The target is mannose-6-phosphate isomerase, of the cupin superfamily.

Target sequence: MTIDFKDHGKEPYVFNIEDATMKNKNFRTTIWTGEKLQVTLMTIPPGDDIGLEVHKGIDQFLRVESGKGLCQMGPSEDNLNFEKEVNAEDVILVPADTWHNVTTLGEEPLKIYSIYAGPDHKPGTVHKTHEDAENDPDEQ

Starting nanobody, numbered sequentially along the chain: EVQLVESGGGLVQAGESLRLSCAASGSVTILLGMGWYRQPPGKQREGVAAIFLGGFTDYAESVKGRFAISKANAKNTVYLQMNSLRPEDTAVYYCKVRFKSKSYWGQGTQVTVSS

Folding the sequences together gives this model.
Amino acid sequence: MTIDFKDHGKEPYVFNIEDATMKNKNFRTTIWTGEKLQVTLMTIPPGDDIGLEVHKGIDQFLRVESGKGLCQMGPSEDNLNFEKEVNAEDVILVPADTWHNVTTLGEEPLKIYSIYAGPDHKPGTVHKTHEDAENDPDEQ
Amino acid sequence: EVQLVESGGGLVQAGESLRLSCAASGSVTILLGMGWYRQPPGKQREGVAAIFLGGFTDYAESVKGRFAISKANAKNTVYLQMNSLRPEDTAVYYCKVRFKSKSYWGQGTQVTVSS
């Protein structure tokens, strides 16, 4: 099946998330935005990261489909007291209001998908690179 | 801005050791991770070693057991101890830091290992 990389939100939608995540070429692709959930796919190049951030009032689920990373979490941006290596098939659960980042380790891209417990990004958001995400006015 | 200054490179013979250092300065409140990359002659830049805020370290397979990364938090400085050097380790070595989702690179320091 060919994956249509656009936001299919608010419609019933079934797709293979492993296949989509492995085929995603963007730093971030929003695949489905609903009222209570948002699903994004991410590909993080070697030596890059998802970006240090916090989501107020929103729990986040991430699943590693491929690659190796370092997950850091904590109560403030200068206190990331939780540090764990993550590998394919690992799940990362980020509590609401928790600062976090995931950095790609090794020489292969980190391929992950994320489920936000509420929309975090504008529906249909796509960032080709990490720099595009940083320069996106809708992410400010 | 983050500014990086590498030092410690040079010409050595196979089997010898070098210690690289990289000092980070500027308006930096926290570094997510610090690391070393190298660019061998005619090849693309590749990762060598990284150290993170909590002390986690990661190494390229080709340098495990020979290289050791460490940091001095009070000085915002990262070190790379390179032991049992081989001609294949010849490269320009770059310090890299991640700060606020941006990568900052040093100017590089040449390491040349003669046989």

All structures and changes in binding described here come from computation, not measurement.

## Step 1: positions 53, 54 and 101

The binder takes three swaps: L to V at position 53 and G to L at position 54 in CDR2, and S to H at position 101 in CDR3. L53 and G54 make backbone hydrogen bonds to target E83, while S101 only grazes target L52 and E134.

Together the swaps are predicted to strengthen binding greatly, and this design becomes the reference. The backbone bonds persist, and L54 now lies against target N81, F82 and E83. H101 meets target G51, L52 and E134 and hydrogen-bonds to the L52 backbone, while binder R98 gains a salt bridge to E134. Fuller coverage of these patches probably helps, though this step cannot apportion the credit.

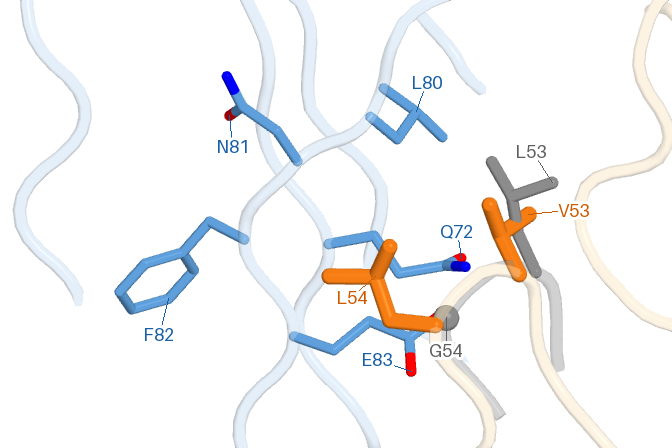
G to L at position 54 and L to V at position 53 near target N81, F82 and E83, with old side chains gray, new ones orange and target residues blue. Throughout, dashed lines are the polar contacts of just the one model drawn; a bond that most other predictions lack is treated as absent in the text.

## Step 2: position 98

The swap is R to S at position 98 in CDR3. The arginine forms salt bridges with target D49 and E134 and a hydrogen bond to H130.

The variant scores below the reference. S98 makes no lasting contact, probably because a short, neutral side chain cannot reach or pair with those acids.

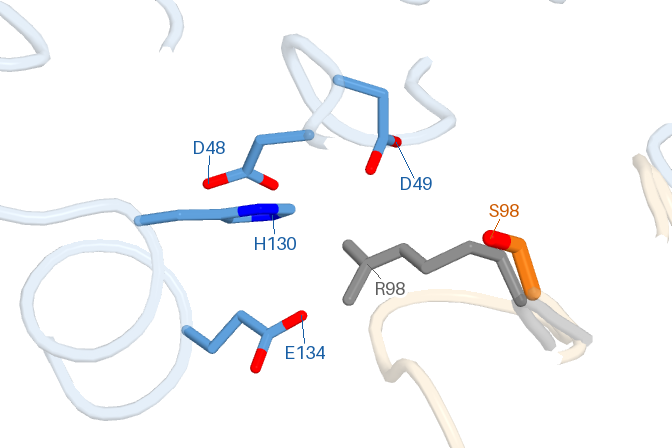
R to S at position 98, with target D49, H130 and E134.

## Step 3: position 54

L to K at position 54 replaces the leucine resting against target N81, F82 and E83.

This is predicted to weaken binding, so leucine stays. K54 keeps the backbone bond and still touches N81 and E83, but loses F82. A flexible, charged chain seems a poorer partner for that aromatic residue.

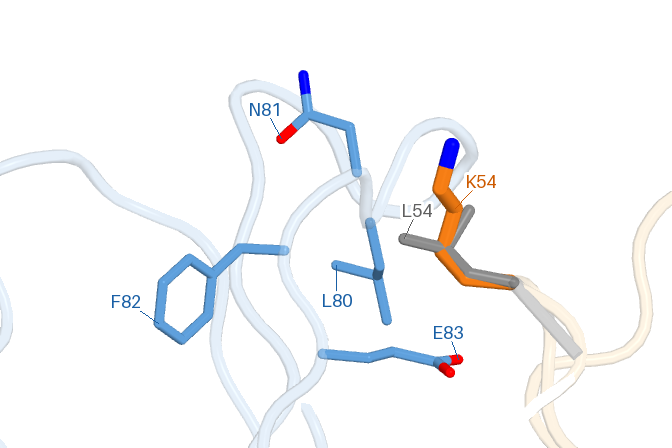
L to K at position 54, beside target N81, F82 and E83.

## Step 4: position 56

Next is F to V at position 56 in CDR2. The phenylalanine contacts target L70, E85 and L105, and its backbone bonds to E83.

The design scores far below the reference. V56 touches L70, E83 and E85 but loses L105 and the backbone bond, although binder D58 gains a hydrogen bond to the backbone of target G106. Valine is likely too small to span the target's leucines.

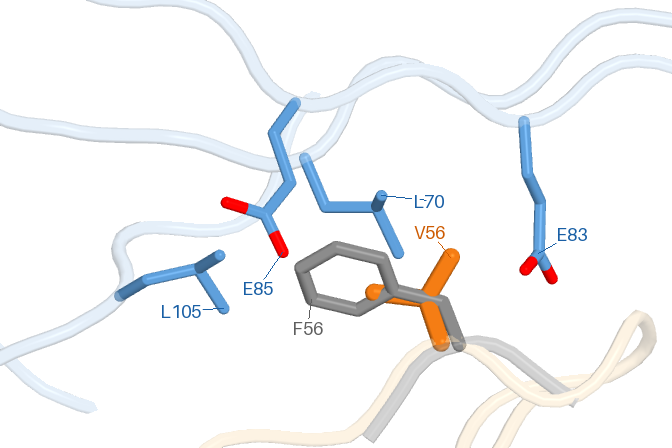
F to V at position 56, with target L70, E85 and L105.

## Step 5: position 54

L to S at position 54 puts a small polar residue where leucine meets target N81, F82 and E83.

Predicted binding weakens sharply, and the reference stands. The variant cannot be placed reliably on the target, so its contacts are unknown. Loss of nonpolar contact is a plausible contributor.

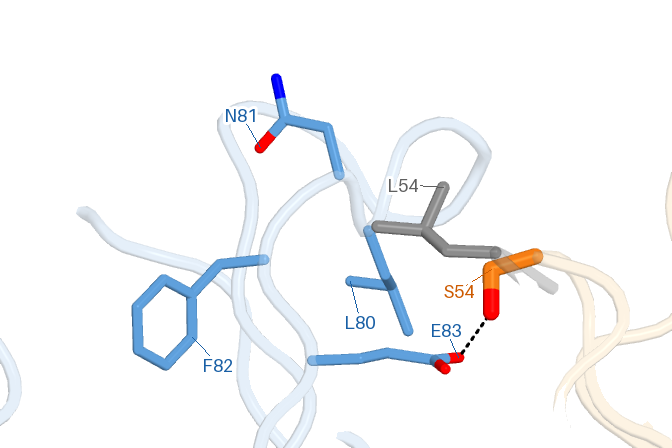
L to S at position 54, near target N81, F82 and E83.

## Step 6: positions 56, 96 and 98

This step combines F to L at position 56, K to R at position 96 and R to S at position 98. F56 covers target L70, E85 and L105, K96 bonds to the backbone of target G47, and R98 engages target D49, H130 and E134.

The combination falls far below the reference, with no dependable binding geometry. S98 was already unfavorable alone. The other swaps may add to the cost, but their shares cannot be separated.

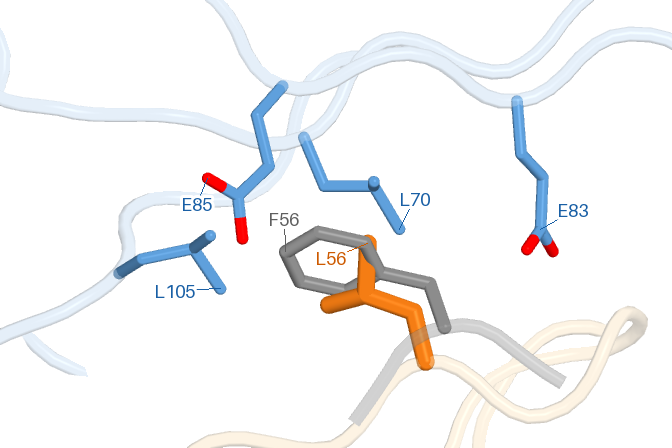
F to L at position 56, with target L70, E85 and L105.

## Step 7: positions 53, 54 and 56

The swaps are V to I at position 53, L to V at position 54 and F to R at position 56. Each old residue bonds through its backbone to target E83. L54 also lies against target N81 and F82, and F56 against L70, E85 and L105.

Binding is predicted to be much weaker, and the model settles on no trustworthy arrangement. A charge beside the target's leucines could be responsible, as could the shorter side chain at 54.

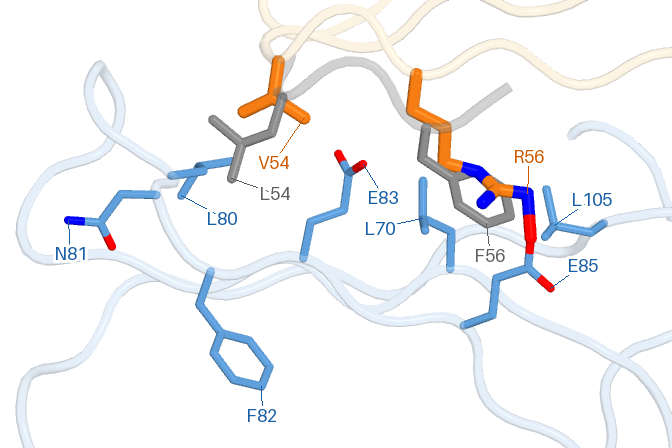
F to R at position 56 and L to V at position 54, with target L70, F82, E83 and L105.

## Step 8: position 98

R to H at position 98 changes the residue that reaches target D49, H130 and E134.

The result ranks below the reference. H98 touches and hydrogen-bonds to D49, but the salt bridges are gone. Histidine is shorter and mostly neutral, which probably makes it an incomplete substitute.

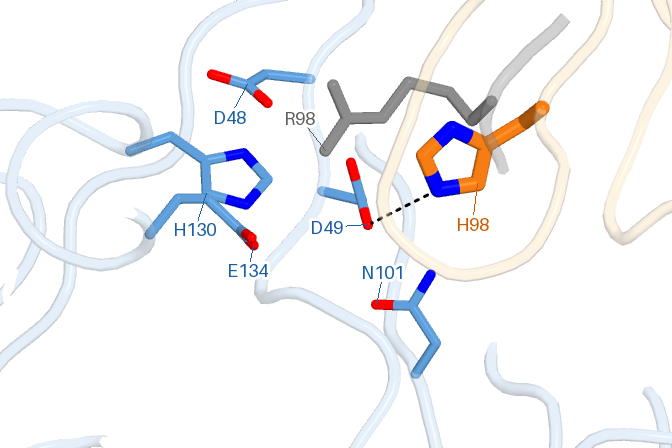
R to H at position 98, among target D49, H130 and E134.

## Step 9: positions 52, 53 and 58

CDR2 takes F to L at position 52, V to D at position 53 and D to W at position 58. F52 sits against target L70, T103 and L105, and the V53 backbone bonds to target E83. D58 forms a salt bridge with target K68 and touches L105.

The set is predicted to weaken binding greatly, and its placement is uncertain. Possible causes include losing the ring at 52, putting an acid near E83 and removing the charge partner of K68.

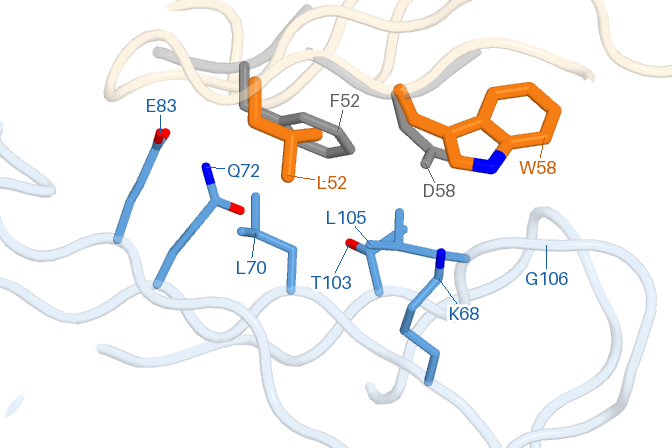
D to W at position 58 and F to L at position 52, overlaid on the earlier pose near target K68, L70, T103 and L105.

## Step 10: positions 52, 56 and 58

Here the swaps are F to Y at position 52, F to L at position 56 and D to V at position 58. Both phenylalanines contact target L70 and L105, while D58 pairs with target K68.

This variant scores below the reference. Y52 loses target T103, L56 loses L105, and V58 touches L105 without the salt bridge. Any of these losses could contribute.

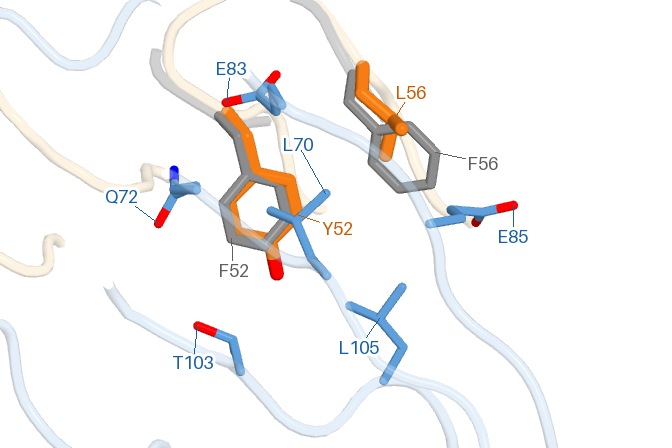
F to Y at position 52 and F to L at position 56, with target L70, T103 and L105.

## Step 11: position 56

F to N at position 56 puts a small amide in place of the ring lying over target L70, E85 and L105.

Computed binding drops steeply, and no reliable complex emerges. Along with the valine result, this suggests that the site favors a large hydrophobic side chain.

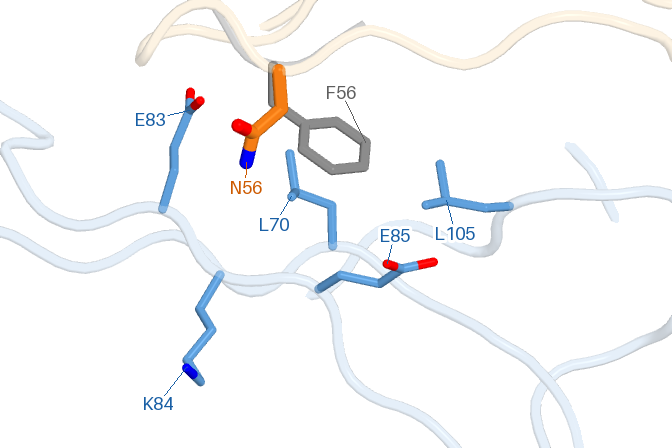
F to N at position 56, superimposed on the earlier pose beside target L70, E85 and L105.

## Step 12: positions 52, 55 and 56

The binder receives F to Y at position 52, G to A at position 55 and F to Y at position 56. The rings share target L70 and L105, and G55 only brushes target E83.

The swaps are predicted to weaken binding and are not kept. Yet the old contacts survive, and Y56 adds a hydrogen bond to target E85. The contacts do not explain this result.

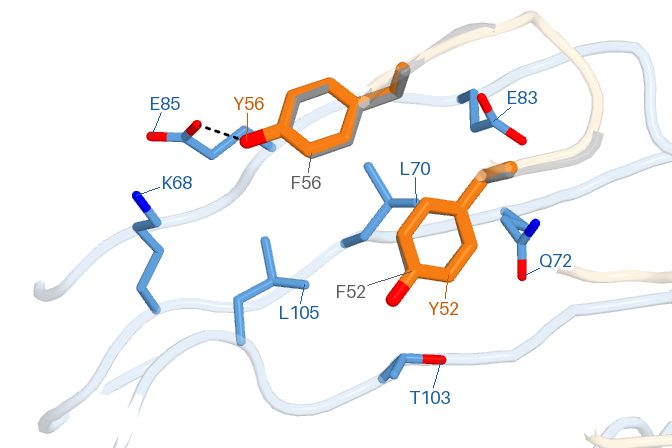
F to Y at positions 52 and 56, with target L70, E85, T103 and L105.

## Step 13: position 30

I to V at position 30 trims a CDR1 side chain that rests against target D78.

The design scores above the reference and replaces it. V30 still touches D78, so the contacts offer no clear reason. Less hydrophobic bulk beside an acid may be favorable.

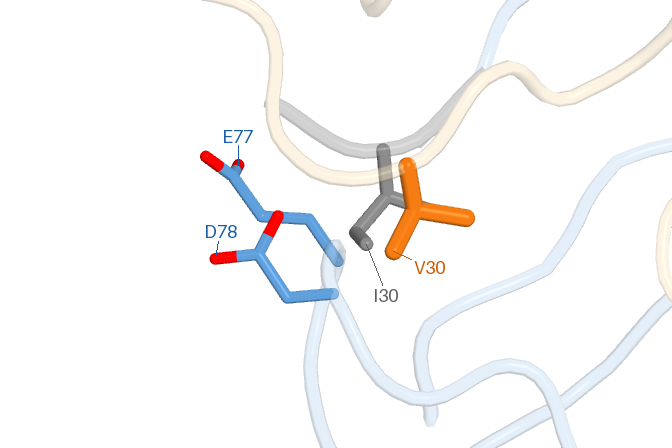
I to V at position 30, near target E77 and D78.

## Step 14: position 30

V to G at position 30 removes the side chain touching target D78 altogether.

This is predicted to strengthen binding, and G30 is carried into a new reference. Its backbone hydrogen-bonds to D78, while binder T29 loses its own bond to that residue. Binder L32 gains contact with target N101, and binder K100 with target L52. Glycine's small size and flexibility may let the loop settle more favorably.

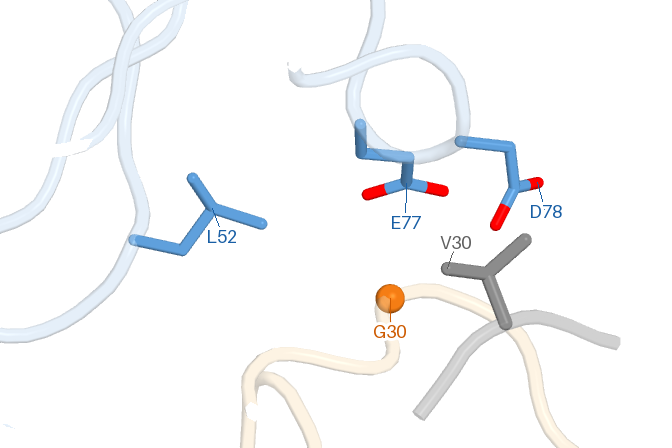
V to G at position 30, with the old binder overlaid on the new pose near target L52, E77 and D78.

## Step 15: position 98

R to Y at position 98 exchanges the arginine bridging target D49 and E134 for an aromatic residue.

The variant comes in below the reference. Y98 lies against target T103 and makes no salt bridge. Binder T29 gains contact with target E77, while binder L32 loses target N101. As with serine and histidine, the missing positive charge is the likely cost.

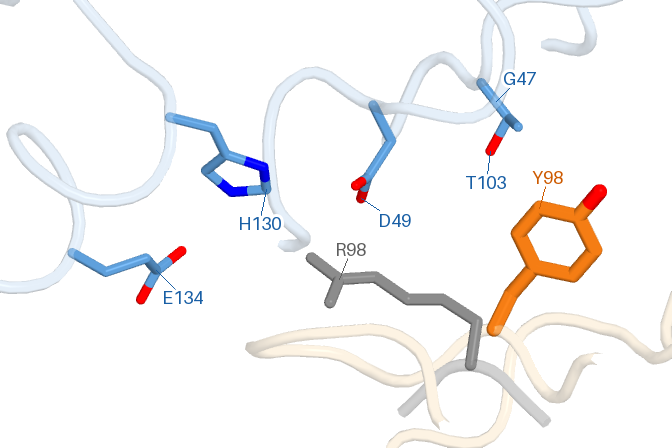
R to Y at position 98, with target D49, T103 and E134.

## Step 16: position 54

L to G at position 54 restores the starting residue, removing the side chain that meets target N81, F82 and E83.

The reversal is predicted to weaken binding, so leucine stays. G54 retains only the backbone bond to E83, suggesting that the leucine side chain itself contributes. Lost contact alone does not explain why serine had a larger effect on the earlier reference.

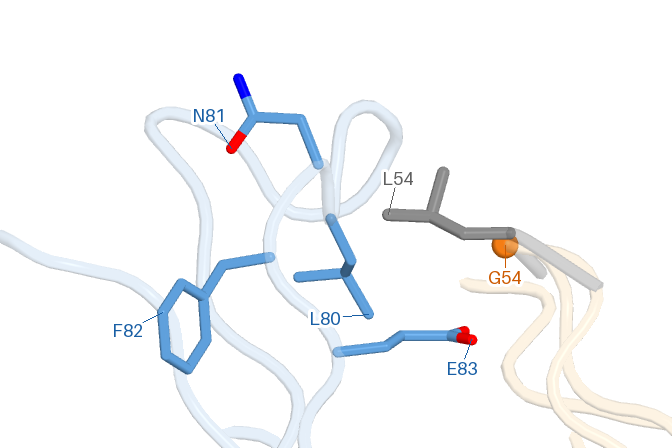
L to G at position 54, beside target N81, F82 and E83.

## The final design

The best design is the reference from step 14, which scores far above the start and has a confidently predicted interface. It carries I to G at position 30, L to V at position 53, G to L at position 54 and S to H at position 101.

Final sequence: EVQLVESGGGLVQAGESLRLSCAASGSVTGLLGMGWYRQPPGKQREGVAAIFVLGFTDYAESVKGRFAISKANAKNTVYLQMNSLRPEDTAVYYCKVRFKHKSYWGQGTQVTVSS

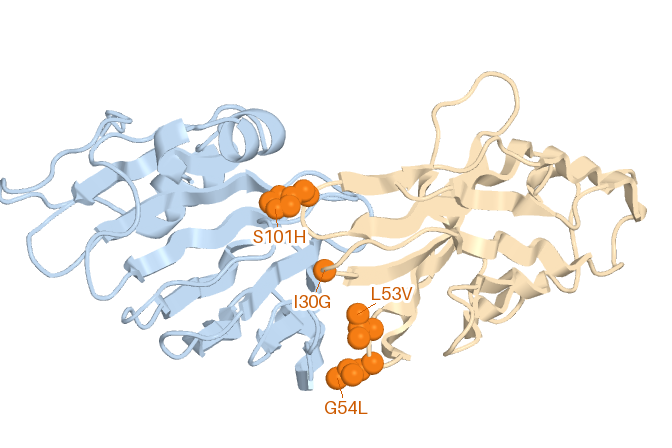
The final complex, with the target pale blue, the binder pale orange and side chains that differ from the start as orange spheres.

## What this target wants

The predictions favor a CDR2 that hydrogen-bonds through its backbone to target E83 and covers the nearby surface with hydrophobic side chains. Leucine suits position 54, against target F82, and phenylalanine suits position 56, across target L70 and L105. Binder F52 shares that leucine patch and D58 pairs with target K68, but these residues, like V53 and H101, were varied only in combinations, so their individual value is less certain.

In CDR3, the predictions favor arginine at 98, whose length and charge fit target D49 and E134. In CDR1 they favor glycine at 30, with its backbone bonded to target D78.

The choices to avoid are small or polar replacements at 54 and 56, uncharged residues at 98 and hydrophobic bulk at 30.